Mutations in a minibinder designed against a YubB ferredoxin-like domain-containing protein

The starting design is an 82-residue helical minibinder that lays its first and third helices against a YubB ferredoxin-like domain-containing protein from Blastopirellula marina. Nothing has been measured in a laboratory: all structures and effects described here are computed.

Target: MPNHTANTLEIIGDQKIIDKCVKAIQTPKALAKKERLRHIDFRQIVPMPPVIFVGDLSSNDKEANPNRNWYDWNIQNWGTKWNAYGTEDQGDNCLYFETAWSSPVPVLEALSWLFPELRFEMRSTDEGGYFDTEFVFEKGEIVSETEHATDED

Starting design: MTEEEEELIDEFQDVIVEIKELMDEAVKLEKDDKERKKLKKKVERELEEAVRIAESFDDPQLKRVELIIAYTRELFYKEVFR

Predicted complex (target, then binder):
């Protein structure tokens, strides 16, 4: 079981645009038949290249490093190894979700770029007490980052 | 980020959100339903519009919007209208 990071995301701005954003980032209905719905689904924000789109990487590269290619890609492009889990719509334009080991900073940077009229405030708290960080994202960039005291300070 | 880039992103997101809404409606319908066939054609036109908007972006942002289009197209062909 990995160390869990608890993430609380508040979405701030014009409600019509917030509603568009929330709908855009959740798991599509076609996929929800196979999977549990994620209220924030990183694939909708920073999608992994399609297997067909990557070409015939499947023959030789799969056999060499099948699971590590996805894993390395997720770390580089999501900042964490897994898609969001334990996701919950908490109302009031707030979403709760967990990630393994780390905050999904690259995903939130991309999200704020995709919705430049919105402000995204995320608080990420490490289960092990190693960090408790508040981020503010606007227009594709971190505009504020505040580290709070933890037991491991 | 420039105002022109923000307007392009807004146009792009409007098209992508429309596509997702159309696909969500289509999965409620039987495969032989005439309305499902109409939705498929509308999604195809909206995908073409997303491509046209994407051509106005420069790298590295072009790569980002192209990945979203490729993912949306894969979802369209492999999950919704397979």
């Amino acid at each position: 079981m990995p160390n869990h990071t608890a993430n609380t995301l508040e979405i701030i701005g014009d409600q019509k645009i917030i509603d568009k954003c929330v709908k855009a980032i959740q798991t599509p209905k076609a996929l929800a038949k196979k999977e549990r719905l994620r209220h924030i689904d990183f694939r909708q924000i920073v999608p992994m290249p399609p297997v067909i789109f990557v070409g015939d990487l499947s023959s030789n590269d799969k056999e060499a490093n099948p699971n590590r290619n996805w894993y390395d890609w997720n770390i580089q492009n999501w900042g964490t190894k897994w898609n969001a889990y334990g996701t919950e719509d908490q109302g009031d334009n707030c979403l709760y979700f967990e990630t393994a080991w780390s905050s999904p900073v690259p995903v939130l940077e991309a999200l704020s770029w995709l919705f430049p009229e919105l402000r995204f405030e995320m608080r990420s708290t490490d289960e092990g007490g190693y960090f408790d960080t508040e981020f503010v994202f606007e227009k594709g960039e971190i505009v504020s980052e505040t580290e709070h005291a933890t037991d491991e300070d | 980020m420039t105002e022109e880039e923000e307007e392009l992103i807004d146009e792009f997101q409007d098209v992508i959100v429309e596509i997702k809404e159309l696909m969500d409606e289509a999965v409620k319908l039987e495969k032989d339903d005439k309305e499902r066939k109409k939705l498929k054609k509308k999604v195809e036109r909206e995908l073409e519009e997303a491509v046209r908007i994407a051509e106005s972006f420069d790298d590295p942002q072009l790569k980002r919007v192209e990945l979203i289009i490729a993912y949306t197209r894969e979802l369209f062909y492999k999950e919704v209208f397979r």

At one end of the interface, binder I9, Q13, R64, V65 and I68 gather around target W113, L114 and F115. In the middle, binder K20 and Y71 both hydrogen-bond to target Q44. At the other end, binder L75 and E79 meet target L31. Mutations always refer to the binder, and each mutant is made from and compared with the current lead, initially the starting design.

When E21S and Q61F are introduced together, predicted binding declines sharply. In the lead, binder E21 rests against target K23 and binder Q61 against target W113. The mutant has no reliable placement on the target, so the damage cannot be assigned to either mutation.

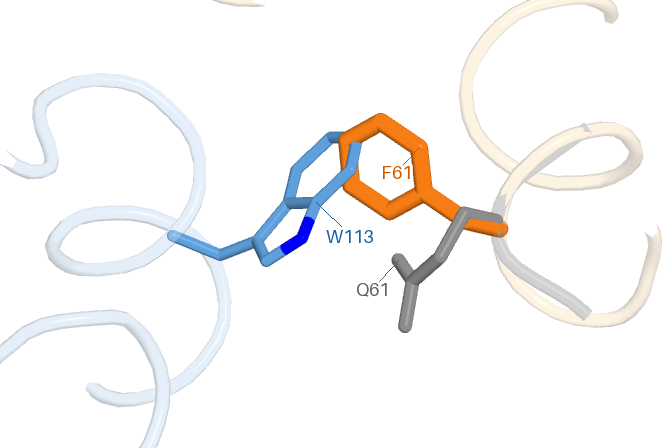
Overlay of Q61F beside target W113, with the old side chain gray, the new one orange and target residues blue. Each close-up shows one of several predicted models, with close polar atoms joined by dashes; the text counts only contacts that most of the models share.

The Y71I mutant's predicted affinity is far lower than the current lead's. Binder Y71 lies against target R43, Q44 and P47 and hydrogen-bonds to Q44, whereas the mutant finds no convincing pose. Isoleucine has neither a flat ring nor a polar group, and this site may need one or both.

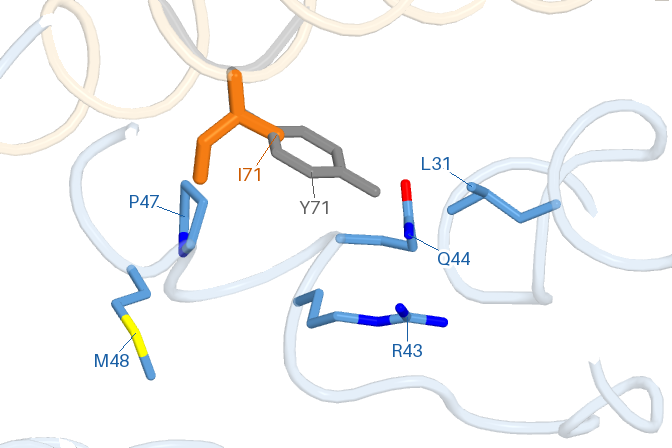
Overlay of Y71I near target R43, Q44 and P47.

The E74A mutant is expected to bind much more weakly than the current lead. Binder E74 only grazes target P50, yet shortening it leaves the binder's placement uncertain. So slight a contact does not explain the result.

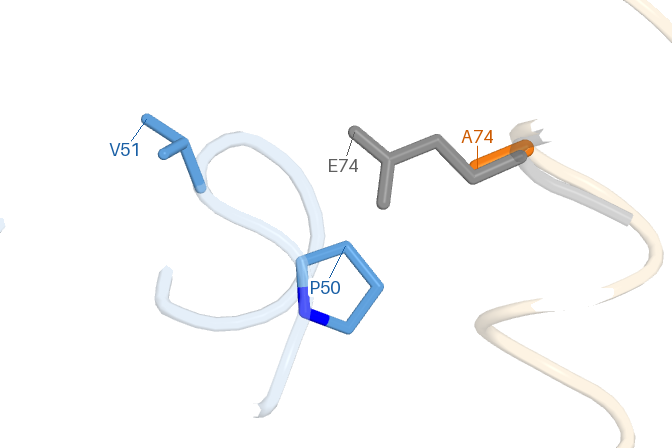
Overlay of E74A near target P50 and V51.

Where Q61F and R82W are made, modelled affinity falls steeply. The binder docks differently, with its F61 against target K20 and F115, whereas Q61 lay on target W113. Binder position 82 has no persistent contact before or after. Q61F is common to two poor mutants, which makes it suspect, but neither isolates it.

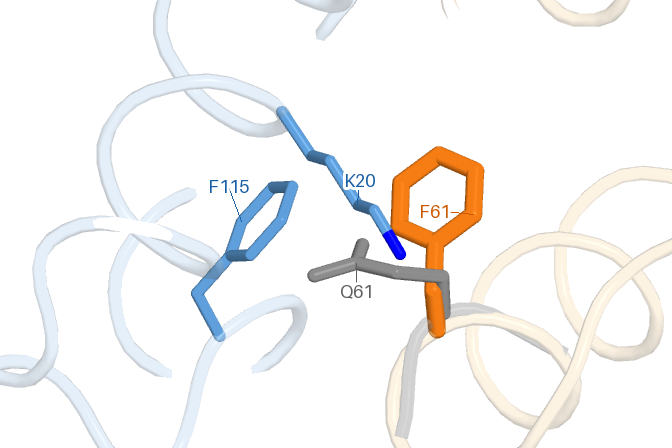
Overlay of Q61F with target K20 and F115.

For predicted binding, V80A is very harmful. Binder V80 brushes target A30, while A80, in a different pose, brushes target P50 and V51. These marginal contacts offer little explanation for the change.

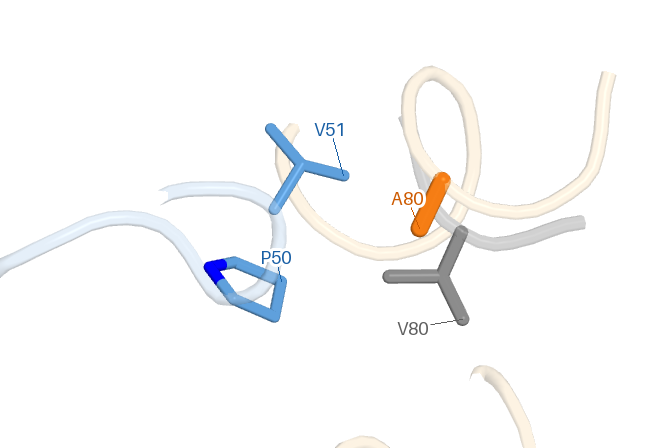
Overlay of V80A with target P50 and V51.

When D14E and D24L are introduced, computed binding drops heavily, and no dependable pose remains. In the lead, binder D14 forms a salt bridge with target K20, and binder D24 lies against target K29 and hydrogen-bonds to its backbone. Leucine cannot make that bond, and the longer glutamate may alter the bridge. Either could contribute.

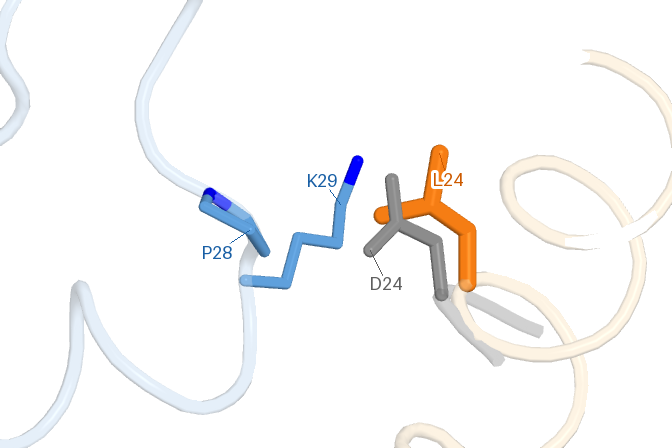
Overlay of D24L near target P28 and K29.

The E6A mutant's predicted affinity is about the same as the current lead's. Alanine keeps the contact that binder E6 makes with target P116 but gives up the salt bridge to target K139. This peripheral ion pair seems to add little, perhaps because water competes for it. The mutation is not kept.

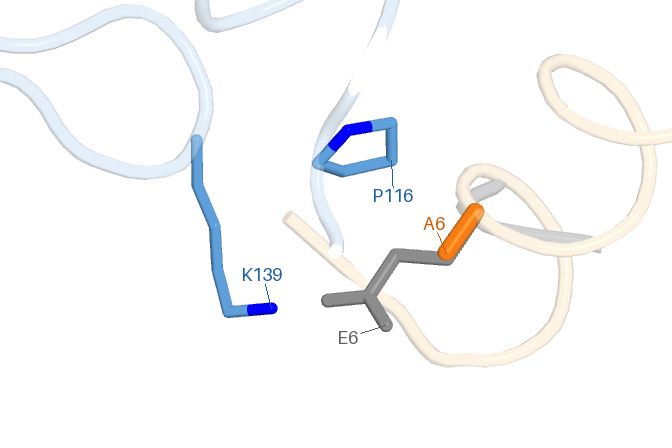
E6A beside target P116 and K139.

The mutant carrying D14Y and V80M is predicted to bind far more weakly than the current lead. Tyrosine removes the binder charge that pairs with target K20, while methionine lengthens a side chain that just reaches target A30. The resulting pose is unreliable, and the two effects cannot be separated.

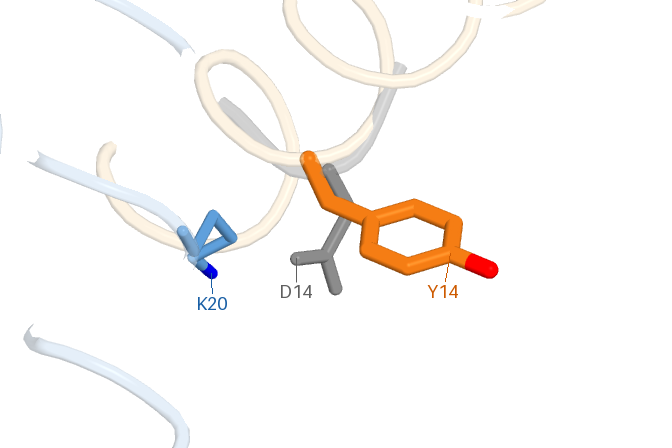
Overlay of D14Y near target K20.

Where K20R and F57M are made, predicted affinity is roughly preserved. Binder K20 hydrogen-bonds to target Q44 and the backbone of A24. Arginine instead bonds to the target backbone at K23, A24 and Q26 and leans on P28. Binder M57 loses F57's contact with target W113. The hydrogen bond from binder E5 to target W113 also disappears, as does binder Y71's contact with target R43. Gains and losses may cancel, and the lead is unchanged.

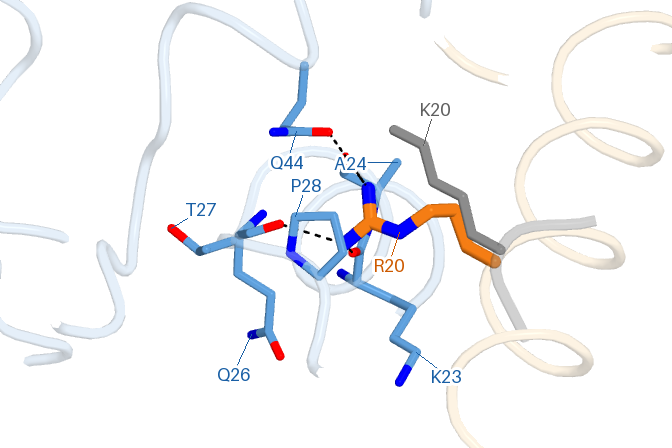
K20R among target K23, A24, Q26, P28 and Q44.

For modelled binding, the combination of M1F and E74M is severely harmful. Binder M1 lies on target W113, P116 and K139, and binder E74 skims target P50, but the mutant has no trustworthy pose. A rigid ring may fit worse than flexible methionine, although the earlier E74A result suggests that losing the glutamate could be enough.

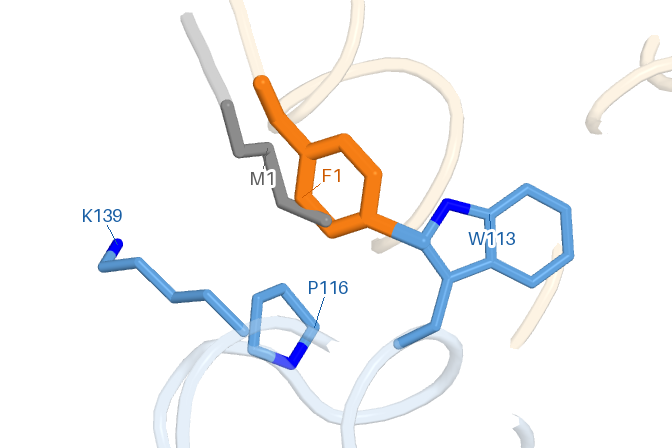
M1F beside target W113, P116 and K139.

When D10T and Q13D are introduced, predicted binding declines greatly, and the binder cannot be placed with confidence. D10T removes a negative charge close to target E117, which should in principle relieve repulsion. Q13D, however, puts a short, charged side chain where glutamine contacts hydrophobic target L114 and F115. That mismatch is a plausible cause, though it is not tested alone.

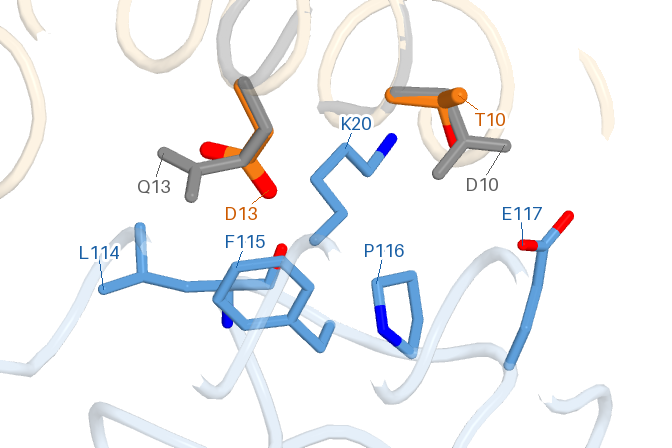
Overlay of Q13D and D10T near target L114, F115 and E117.

The Q13W mutant's computed affinity is much lower than the current lead's. The binder adopts another pose, in which its W13 meets target P28 and Q44 rather than L114 and F115. The indole ring is probably too bulky for the space that glutamine occupies.

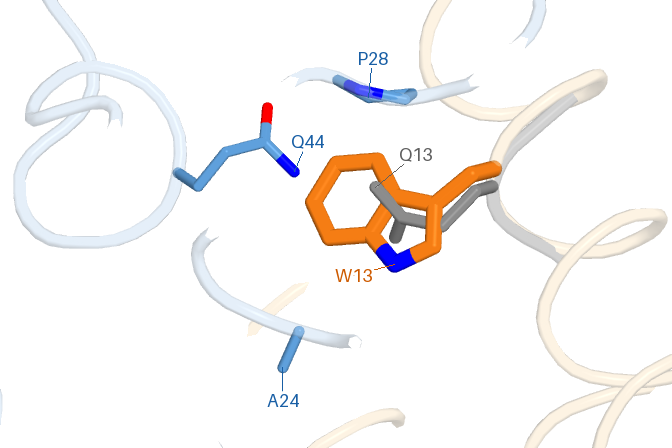
Overlay of Q13W with target A24, P28 and Q44.

The K20M mutant is expected to bind far less well than the current lead. Methionine cannot reproduce the binder lysine's hydrogen bonds to target A24 and Q44, and it makes no lasting contact. The pose shifts, separating binder Q13 from target L114 and breaking the bond between binder E5 and target W113. Since arginine was tolerated alongside F57M, this position appears to need a positively charged hydrogen-bond donor.

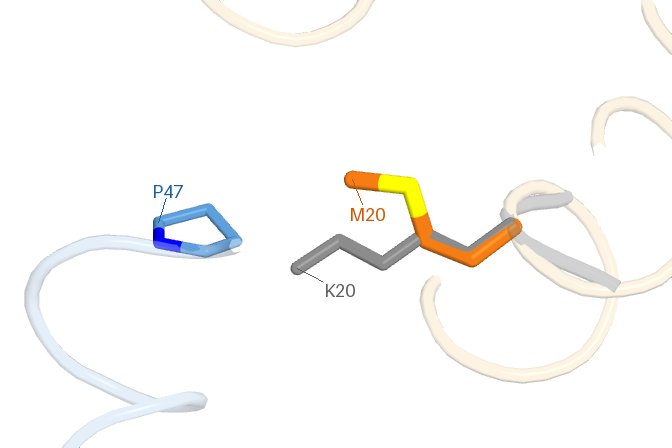
Overlay of K20M with target P47.

Where K42E is made, modelled affinity is essentially preserved. Binder position 42 is on the second helix and has no stable target contact with either charge, which probably accounts for the tolerance. The hydrogen bond from binder E5 to target W113 is again lost without apparent cost. The mutation is not carried forward.

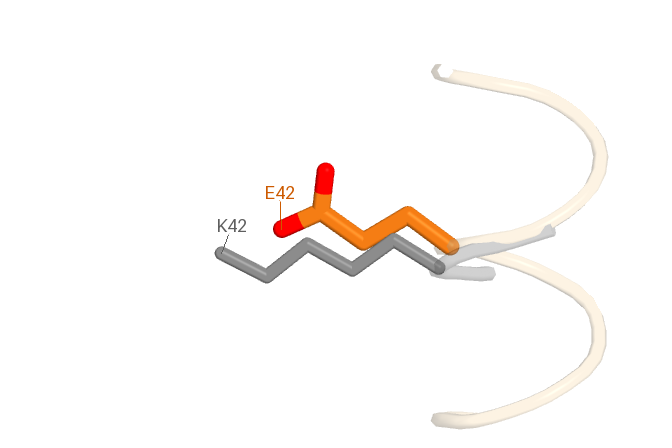
K42E, with no target residue close enough to be drawn.

For predicted binding, the combination of L67A and Y71H is beneficial, and this mutant becomes the current lead. Binder L67 lay against target P49, whereas A67 only skirts target P47. Binder H71 keeps tyrosine's contacts with target R43 and P47 and its hydrogen bond to Q44, though it no longer packs against Q44. Binder V27 gains a contact with target K29. Unlike isoleucine, histidine retains both a ring and a polar group. The smaller side chains may let the helix settle better, but neither mutation can be credited alone.

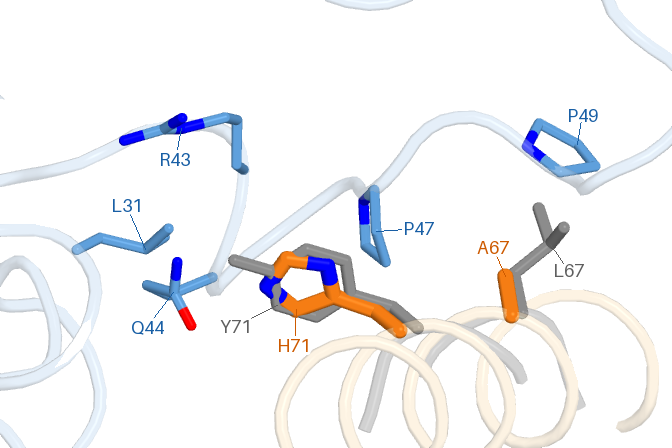
Y71H and L67A near target R43, Q44, P47 and P49.

When L75I is introduced into the current lead, predicted binding holds about steady. Binder L75 touches target P28 and L31, while isoleucine reaches only L31, and binder V27 loses its contact with target K29. A hydrophobic side chain against target L31 seems sufficient. Leucine stays in the lead.

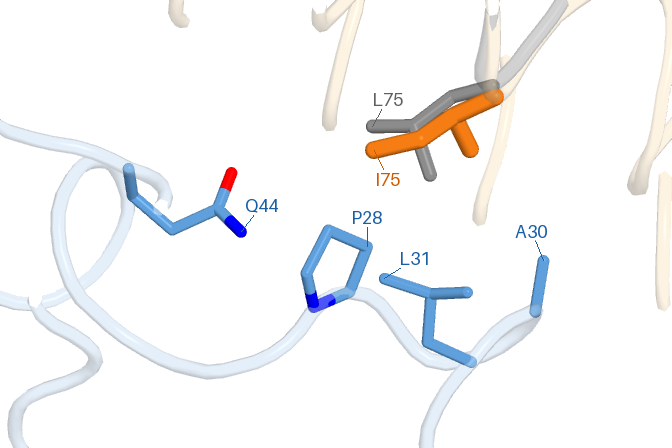
L75I near target P28 and L31.

The Q13M mutant's predicted affinity is higher than the current lead's, and the mutation is carried forward. In that lead, binder Q13 hydrogen-bonds to the backbone of target L114 and rests on L114 and F115. Methionine gives up the bond but keeps both packing contacts. Binder V17 gains a contact with target A24, while binder V27 loses its packing and backbone hydrogen bond with target K33. Nonpolar and flexible, methionine probably suits this patch better than polar glutamine, charged aspartate or bulky tryptophan.

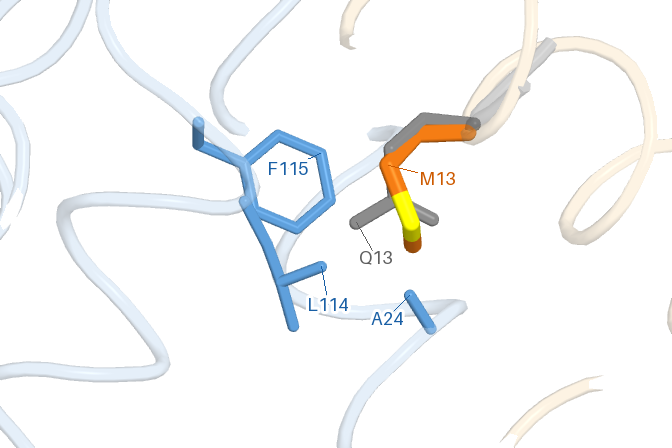
Q13M near target A24, L114 and F115.

The mutant carrying D14E and A70I is predicted to bind much more weakly than the current lead. Binder E14 keeps the salt bridge to target K20, but I70 loses the contact that A70 makes with target P50. The binder shifts, parting its M1 from target K139 and its V17 from target K20, and breaking the bond from its K20 to target A24. The larger residue at 70 may be responsible, although D14E cannot be excluded.

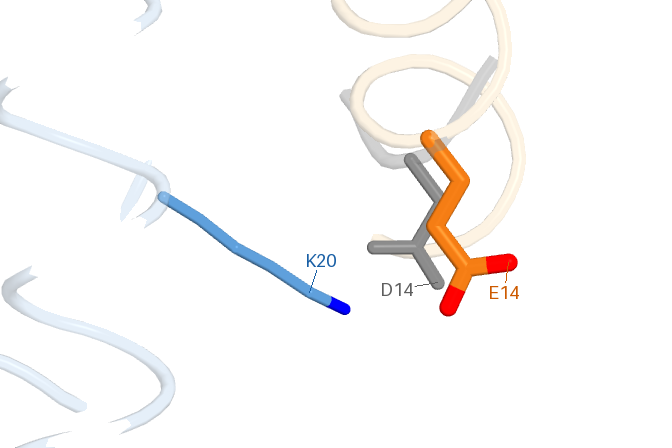
D14E beside target K20.

Where A70V is made, computed affinity drops substantially. Valine still touches target P50, as alanine does, and the only contact lost is between binder V17 and target K23. That alone hardly explains so large an effect. Both valine and isoleucine are larger than alanine and branch at the beta carbon, so they may crowd the proline or strain the binder's helix.

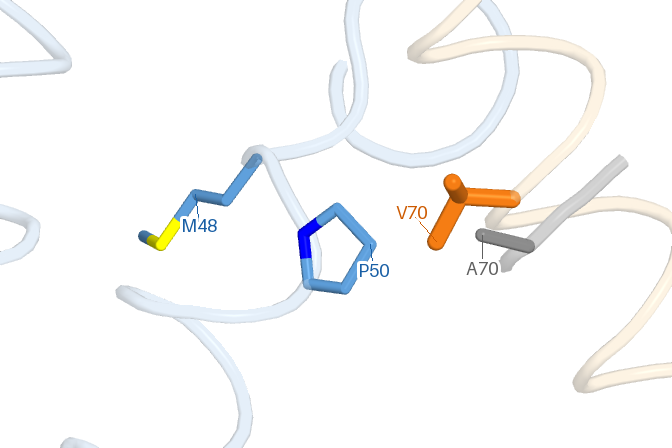
A70V near target M48 and P50.

The best design overall carries Q13M, L67A and Y71H. It has a confidently modelled interface and is predicted to bind better than the starting design.

Final design: MTEEEEELIDEFMDVIVEIKELMDEAVKLEKDDKERKKLKKKVERELEEAVRIAESFDDPQLKRVEAIIAHTRELFYKEVFR

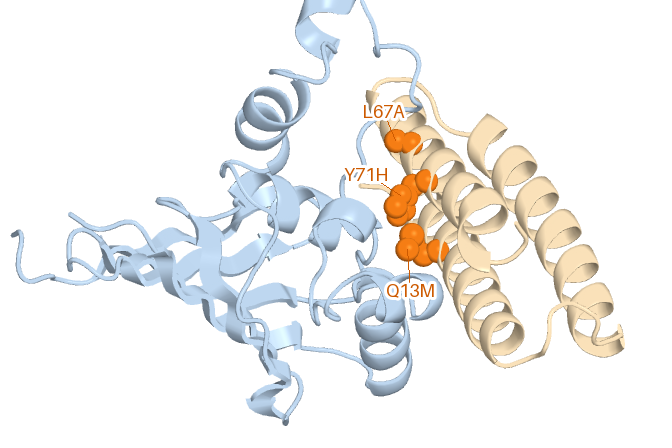
The final complex, with the target pale blue, the binder pale orange and side chains that differ from the start as orange spheres.

For this target, the predictions favor nonpolar packing at both ends of the interface and hydrogen bonds in the middle. Binder position 13 does best with a flexible, nonpolar side chain against target L114 and F115, next to the packing from binder I9, V65 and I68. At the other end, leucine or isoleucine at binder position 75 covers target L31. Between them, binder position 20 favors a long, basic donor to the target backbone around A24. Binder position 71 favors a ring that rests on target P47 and hydrogen-bonds to Q44, with histidine beside alanine at 67 the best pairing tried. Binder position 70, against target P50, does best as alanine.

The predictions disfavor tryptophan and possibly aspartate at binder position 13, purely nonpolar side chains at 20 and 71, and beta-branched residues at 70. They also favor keeping binder E74 and V80, for reasons their contacts do not reveal. Binder M1, D14, E21, D24 and Q61 were changed only in double mutants that fared poorly, so retaining them is prudent, though their individual roles are unresolved. The charges at binder positions 6 and 42 appear to matter little.